Interviewer: The target is a PTS EIIA type-1 domain-containing protein from Peptostreptococcaceae, possibly just one domain of it: MFPIFKKKKKQEVITSCISGKIVPIEKVNDGVFSAKILGEGVGIYPHEEIVLSPCDGEIVSVMQETKHAIGIKTSNNMEILIHVGINTVSMKGLGFDIFVKEGDKVSKGDKLISFSRTLIKDNNLDDVVIMVVTNSDQFENIDFKTDIDEVSNDTIILSLDNK

The starting nanobody, numbered sequentially along its chain, is: DVQLQESGGGLVQAGGSLRLSCAASGSLFDFGVVGWWRQAPGKEREFVARIHNDGFIHLADSVKGRFTISIDSAENTLALQMNRLKPEDTAVYYCFAYSETKYWGQGTQVTVSS

Folding the sequences together gives this model.
């Protein structure tokens, strides 16, 4: 009697949310993200000014006034914070636009945030785009692929099995 | 030397509300992260809610829609408003702050009876 073969569960796949130079989160110059206090992640020094959804999911949080950060929840309950810049909350929304609201369903490649790199620079701030898994402790072996120097919106940076 | 002191714990019936406060010896705005964690008997300490210094708020799934975290700038206190409490919320609740190192309060007991 042969055992019943189980179908392999679909992998969770996360792409870069923006084209740029990817670094491990530890190399982001901020002290909080880099210490992984908010979870495992990466920084992307952007070549562009538009953040696209890295996955299919639901928008679960939006910084309405400052417009620099959003949270996305995947079907596997992974929560991803996308945060544009360091200390960019101090810009009070200048140079930022958000194109989604809480509760929206999004697909990979949907437009999420636009931002002005020039205005961030003019305020003497770092424009690194940060992606962190804010519930990292609920997942085994989160291993962002940071050995690729340059990424695009099609570059897979994280793959996890559904469990 | 940072000191955190929680208050507002106690016994409450299921469906009730409690408000926890955490006073800090220095300005709460000097921390990169402030928040609340909890530990039920026989379990590991688990995340409840936090505020990043840019104002971004995270809540654990188990408390979303029921708990609210805030800073009262006039009193320099971190608050956790807990509504629609369930027996599963029974735990010691710890104030947490991070600035180059992690700081924990001594904890306050919350007990939810059914």
């Amino acid at each position: 009697m042969f055992p019943i073969f189980k179908k392999k569960k679909k992998q969770e796949v996360i792409t870069s949310c923006i084209s740029g130079k990817i670094v491990p989160i530890e190399k982001v110059n901020d002290g909080v993200f880099s210490a992984k206090i908010l979870g495992e992640g990466v920084g992307i020094y952007p070549h562009e000014e538009i953040v696209l959804s890295p996955c299919d999911g639901e928008i679960v949080s939006v910084m309405q006034e400052t417009k620099h950060a959003i949270g996305i929840k995947t079907s596997n309950n992974m929560e991803i914070l996308i945060h544009v810049g360091i200390n960019t909350v101090s810009m009070k929304g200048l140079g930022f636009d958000i194109f989604v609201k809480e509760g929206d369903k999004v697909s990979k490649g949907d437009k999420l945030i636009s931002f002005s790199r020039t205005l961030i620079k003019d305020n003497n701030l770092d424009d690194v785009v940060i992606m962190v898994v804010t519930n990292s402790d609920q997942f085994e072996n989160i291993d962002f692929k940071t050995d690729i120097d340059e990424v695009s919106n099609d570059t897979i940076i994280l793959s996890l099995d559904n469990k | 030397d940072v000191q955190l002191q929680e208050s507002g714990g106690g016994l409450v019936q299921a469906g009730g509300s409690l408000r926890l406060s955490c006073a800090a010896s220095g300005s709460l705005f000097d921390f990169g992260v402030v928040g609340w964690w909890r530990q039920a008997p026989g379990k590991e300490r688990e995340f409840v809610a936090r505020i990043h210094n840019d104002g971004f708020i995270h809540l654990a799934d188990s408390v979303k829609g029921r708990f609210t975290i805030s800073i009262d700038s006039a009193e320099n206190t971190l608050a956790l408003q807990m509504n629609r409490l369930k027996p599963e919320d029974t735990a010691v609740y710890y104030c947490f702050a991070y600035s180059e190192t992690k700081y924990w309060g001594q904890g306050t007991q919350v007990t939810v009876s059914s």

Designer: All the structures and outcomes here are predicted by a model, and none has been measured in an experiment.

Interviewer: What happens with isoleucine in place of the binder's Phe56, in CDR2?

Designer: It scores far below the starting design. Phenylalanine lies against the target's Ser61, Met63 and Leu81, whereas the variant has no reliably predicted binding mode. Isoleucine is also hydrophobic, so the ring's size and flatness may be what matters.

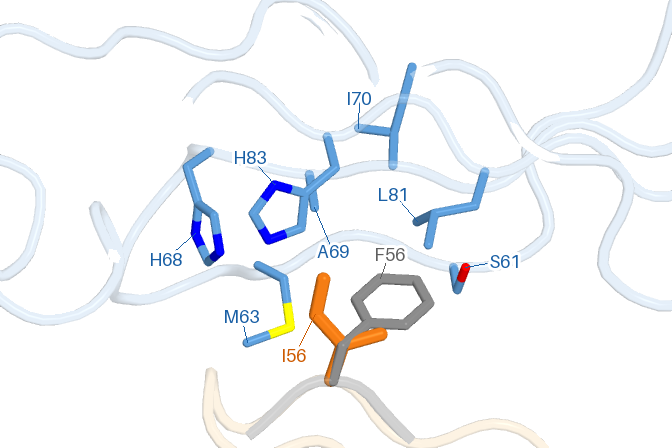
Isoleucine in place of Phe56, overlaid on the earlier pose near target Ser61, Met63 and Leu81, with the old side chain gray, the new one orange and target residues blue. In every panel, a dashed line is a polar contact in that particular model; some don't hold up in repeat predictions, and the text doesn't count them.

Interviewer: And threonine in place of Phe56?

Designer: That also falls far below the start. The model cannot place the nanobody with confidence. Threonine is short and partly polar, probably a poor cover for the target's greasy Met63 and Leu81.

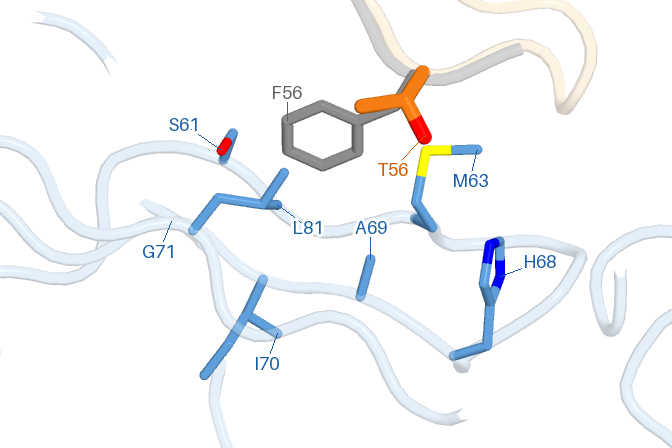
Threonine in place of Phe56, overlaid on the earlier pose near target Ser61, Met63 and Leu81.

Interviewer: How about valine in place of Phe56?

Designer: Again the score is far below the start, and the pose is uncertain. Valine has roughly threonine's shape without the hydroxyl, so polarity alone is an unlikely explanation. These branched side chains all seem to lack the ring's reach.

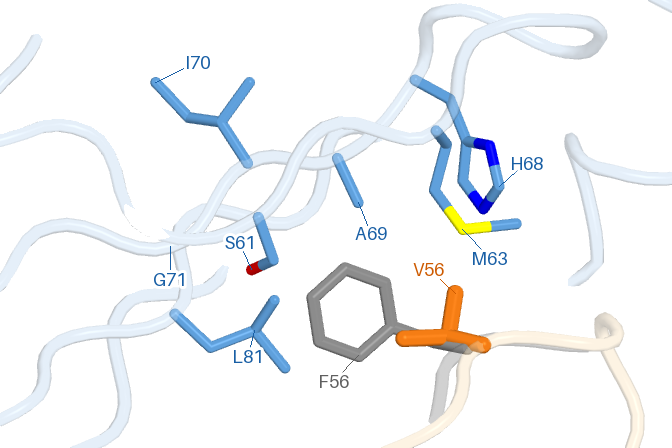
Valine in place of Phe56, overlaid on the earlier pose near target Ser61, Met63 and Leu81.

Interviewer: What about two CDR2 mutations together, methionine in place of His52 and lysine in place of Ile57?

Designer: The pair scores above the start and becomes the best design so far, so both carry forward. Met52 touches the target's Phe33 and Leu38, as histidine does, and a flexible, nonpolar side chain may suit them better. Neither residue at binder position 57 makes a lasting contact, while the binder's Phe56 gains one with target Ile70. I cannot credit either mutation alone.

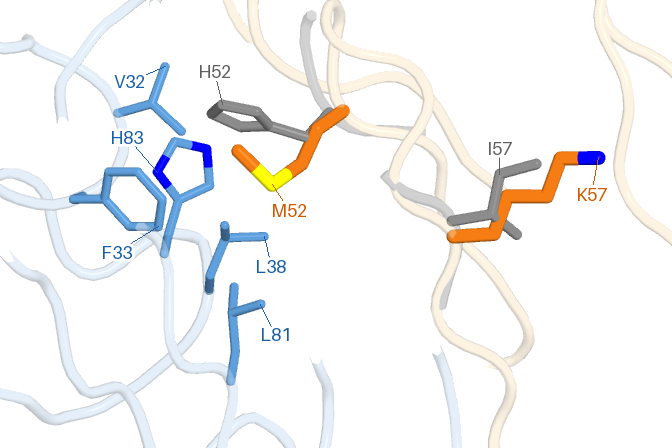
Methionine in place of His52 and lysine in place of Ile57, with target Phe33 and Leu38 among the residues drawn.

Interviewer: On that design, what does glutamine in place of Gly55 do?

Designer: It drops far below the best design so far. Both residues at this CDR2 position only graze the target's Met63, so the contacts don't explain it. Glycine may allow a backbone turn that positions its neighbors, Asp54 and Phe56.

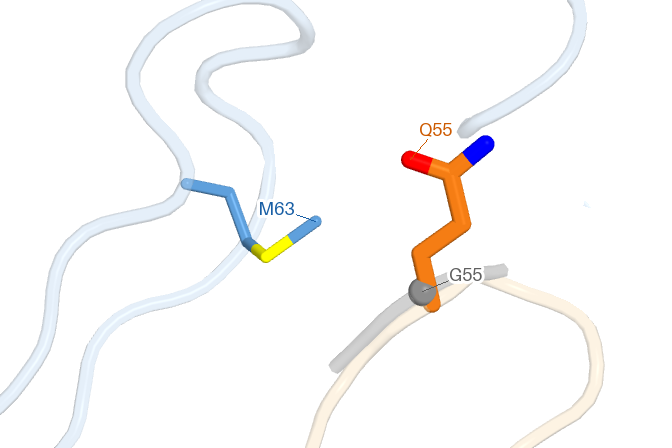
Glutamine in place of Gly55, beside target Met63.

Interviewer: And serine in place of His58, further along CDR2?

Designer: The score is about level, and the best design so far keeps its histidine. His58 rests against the target's Thr134, while serine makes no consistent contact. The binder's Phe56 also loses touch with target Ala69 and Ile70. Apparently these contacts contribute little.

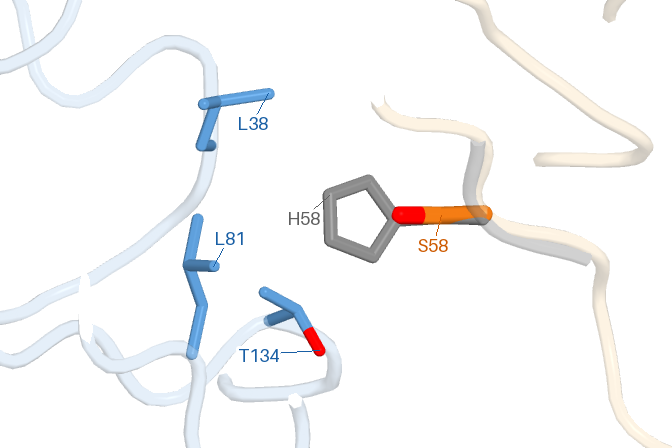
Serine in place of His58, near target Leu38, Leu81 and Thr134.

Interviewer: Suppose the binder has tryptophan in place of Gly32, in CDR1, and valine in place of Met52.

Designer: That variant lands far below the best design so far. Gly32 brushes the target's Val32, and Met52 meets its Phe33 and Leu38, but with both mutations no dependable pose emerges. Tryptophan could crowd the loop, valine could be too short, or both.

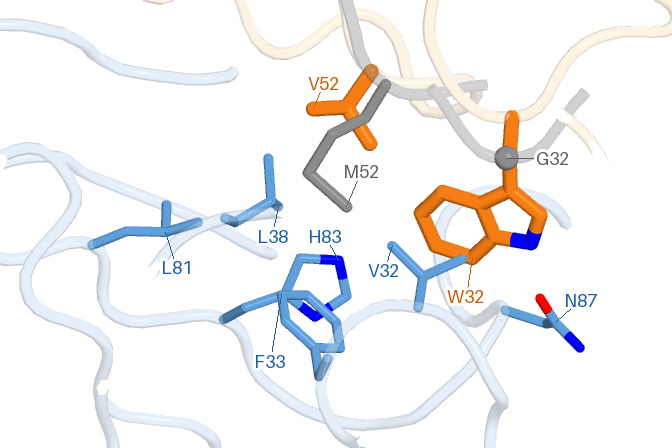
Tryptophan in place of Gly32 and valine in place of Met52, near target Val32, Phe33 and Leu38.

Interviewer: What about just alanine in place of Gly32?

Designer: It scores below the best design so far. The added methyl group makes fuller contact with the target's Val32, and the binder's His58 gains a hydrogen bond to target Thr134. Those gains don't account for a decline. Perhaps CDR1 needs glycine's backbone freedom.

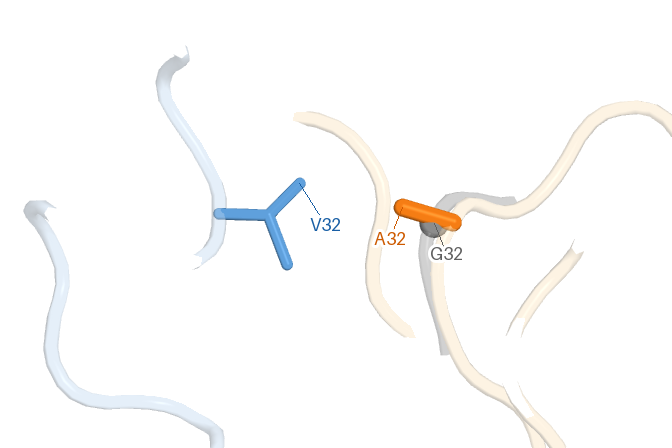
Alanine in place of Gly32, beside target Val32.

Interviewer: How does aspartate in place of Gly32 fare, together with glycine in place of Phe56?

Designer: Far below the best design so far, and without a trustworthy pose. In that design, Phe56 spans the target's Ser61, Met63, Ala69, Ile70 and Leu81, and glycine has no side chain to offer them. Aspartate also brings a charge near target Val32. This variant cannot separate the two effects.

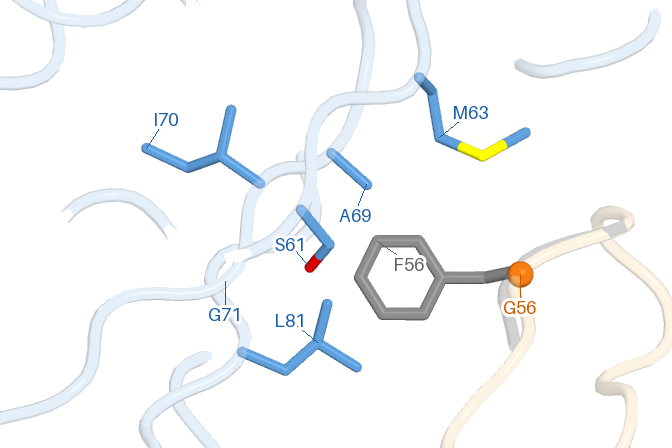
Glycine in place of Phe56, overlaid on the earlier pose near target Ser61, Met63 and Leu81.

Interviewer: Does threonine in place of Phe56 behave differently with Met52 and Lys57 present?

Designer: No, it scores far below the best design so far. The pose is again unresolved, so those two mutations do not appear to make up for losing the ring against the target's Met63 and Leu81.

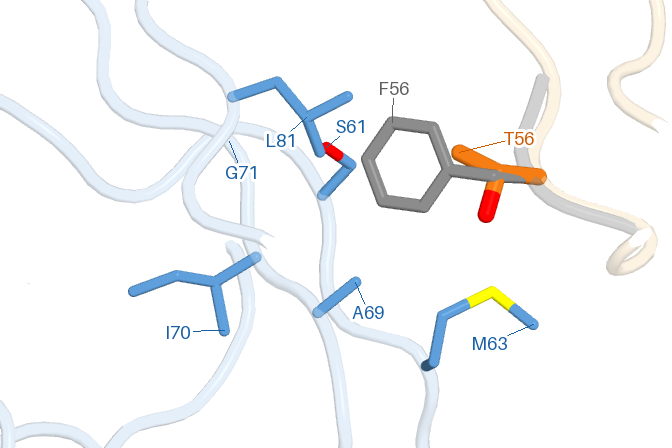
Threonine in place of Phe56, overlaid on the earlier pose near target Met63, Ile70 and Leu81.

Interviewer: What comes of asparagine in place of Asp54, in CDR2?

Designer: The score sinks far below the best design so far. Asp54 hydrogen bonds to the target's His68 and His83 and also rests against His68 and Val89. With asparagine, the model finds no convincing arrangement. The two are nearly the same size, so the histidines probably favor the negative charge, or two oxygens that can both accept hydrogen bonds.

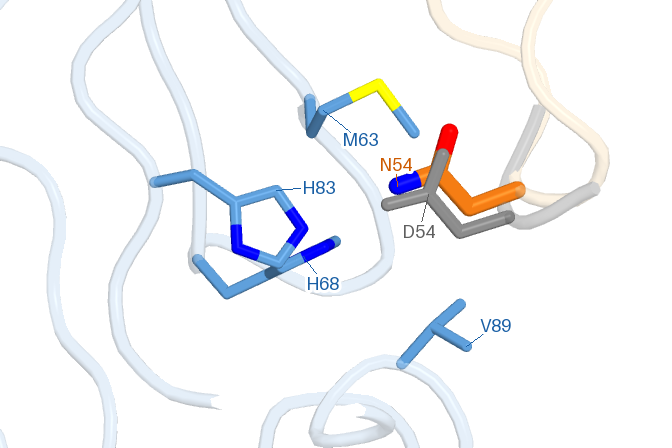
Asparagine in place of Asp54, near target His68, His83 and Val89.

Interviewer: And glutamate in place of Arg50 with leucine in place of Asp54, both in CDR2?

Designer: Together they score far below the best design so far. Arg50 lies along the target's Leu38 and hydrogen bonds to the backbone of its Thr134. Glutamate is shorter and oppositely charged, and leucine cannot hydrogen bond to the target's histidines. Either could be why no clear pose forms.

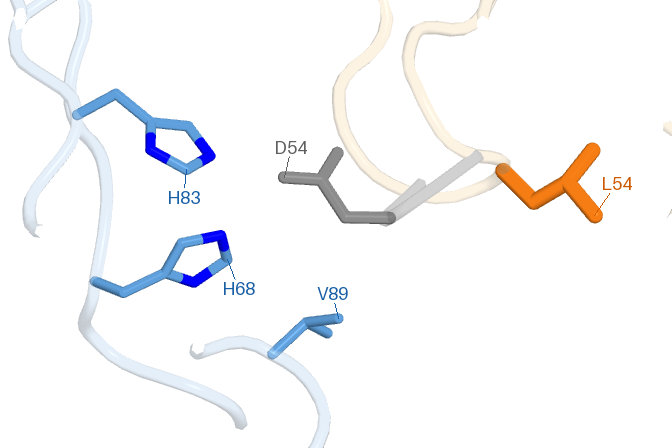
Leucine in place of Asp54, overlaid on the earlier pose near target His68, His83 and Val89.

Interviewer: What about histidine in place of Arg50 with glycine in place of Phe56?

Designer: This pair is also far below the best design so far, with its placement uncertain. Histidine may not reach the backbone of target Thr134, and glycine leaves the patch around target Leu81 uncovered. Losing Phe56 is costly in other variants, so this says little about Arg50 itself.

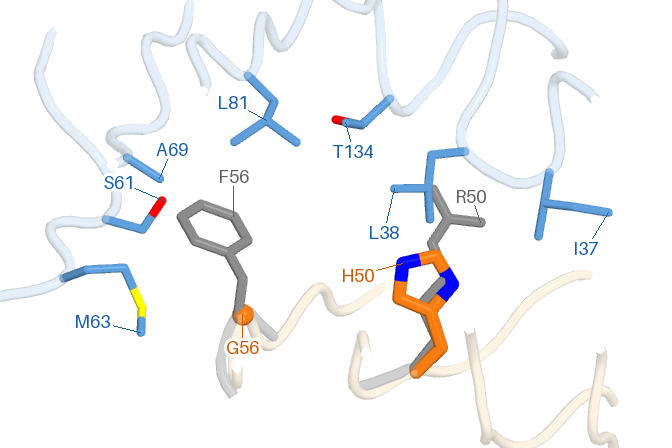
Histidine in place of Arg50 and glycine in place of Phe56, overlaid on the earlier pose near target Leu38, Met63, Leu81 and Thr134.

Interviewer: How does tryptophan in place of Phe56 do?

Designer: It scores above the best design so far and takes over that role. Tryptophan keeps the contacts with the target's Met63 and Leu81, gives up Ala69 and Ile70, and reaches Leu38 and Thr134. It also hydrogen bonds to target Ser61, which phenylalanine only touches. The patch seems to suit a broad aromatic surface with a hydrogen bond donor at its edge.

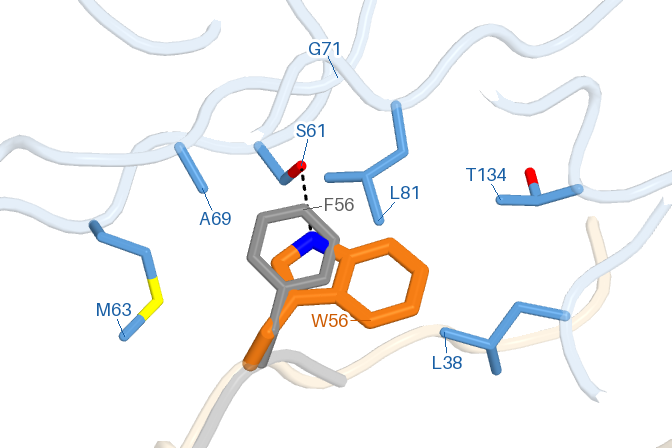
Tryptophan in place of Phe56, near target Leu38, Ser61, Met63, Leu81 and Thr134.

Interviewer: With Trp56 carried forward, what does aspartate in place of Gly32 do on its own?

Designer: It comes in below the best design so far. Like alanine, it makes closer contact with the target's Val32 than glycine does. Since a nonpolar and a charged side chain both lower the score, having a side chain here at all may be the problem.

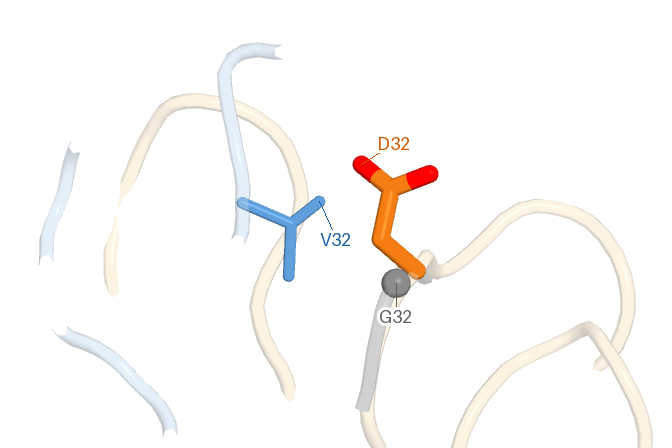
Aspartate in place of Gly32, beside target Val32.

Interviewer: And glycine in place of Glu100, in CDR3?

Designer: The score is essentially unchanged, and the best design so far retains Glu100. Neither residue engages the target steadily, which fits a position outside the interface.

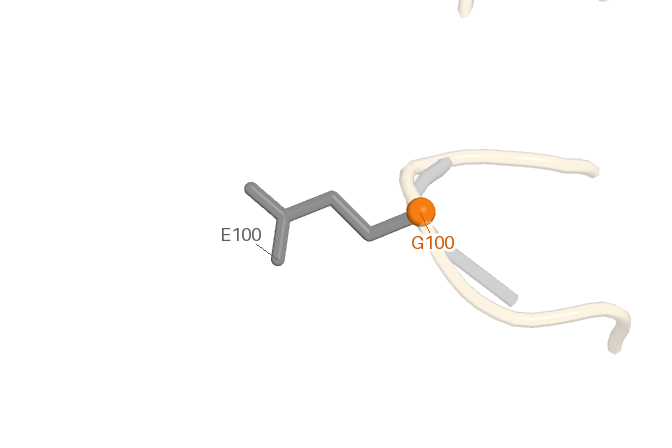
Glycine in place of Glu100, with no target residue close enough to draw.

Interviewer: What about aspartate in place of Gly32 combined with glycine in place of Thr101, in CDR3?

Designer: That scores below the best design so far. Asp32 again presses on the target's Val32, while binder position 101 has no stable contact with either residue. Aspartate alone also lowers the score, so it is the likelier cause.

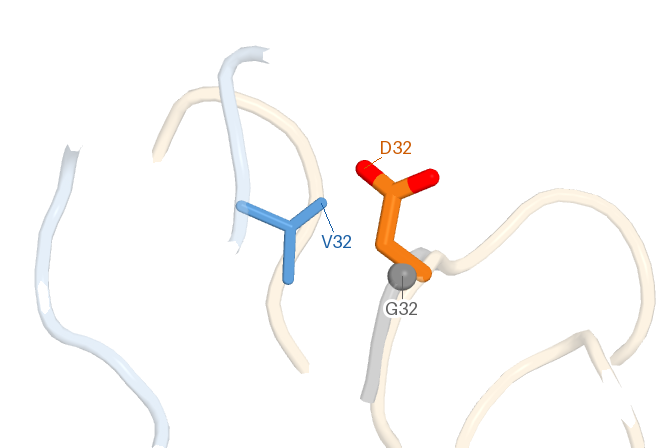
Aspartate in place of Gly32, shown next to target Val32.

Interviewer: Which design is best overall?

Designer: The one with Met52, Trp56 and Lys57. It scores far above the start, though its predicted interface is only moderately confident. Its sequence is: DVQLQESGGGLVQAGGSLRLSCAASGSLFDFGVVGWWRQAPGKEREFVARIMNDGWKHLADSVKGRFTISIDSAENTLALQMNRLKPEDTAVYYCFAYSETKYWGQGTQVTVSS

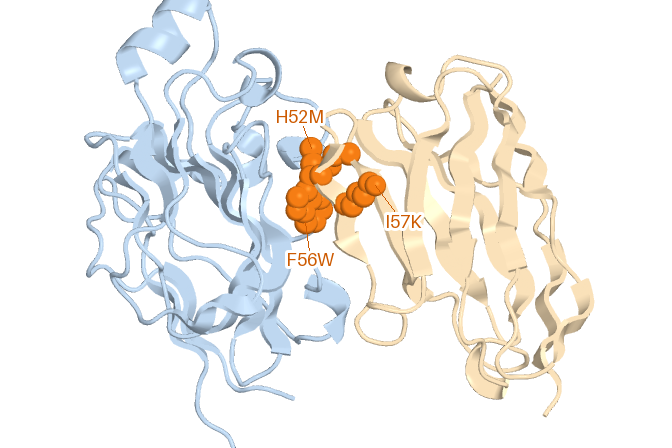
The whole final complex, with the target pale blue, the binder pale orange and the side chains that differ from the start as orange spheres.

Interviewer: So what does this target want from a binder?

Designer: The predictions favor an interface built around CDR2. Binder position 56 wants a large aromatic, preferably tryptophan, covering the target's Leu38, Met63 and Leu81 and hydrogen bonding to its Ser61. Position 54 wants aspartate facing target His68 and His83. Methionine at 52 appears to suit target Phe33 and Leu38, though its gain comes paired with Lys57.

Other modelled contacts have no isolated test. The binder's Arg50 bonds to the backbone of target Thr134, its Val33 and Tyr98 meet target Ile37, and its framework Asp61 forms a salt bridge with target Lys73, despite the like-charged Glu79 nearby.

Binder positions 58 and 100 look tolerant. The predictions argue against small or branched residues at 56, against even asparagine at 54, and against replacing the glycines at 32 and 55, even where a side chain adds contact.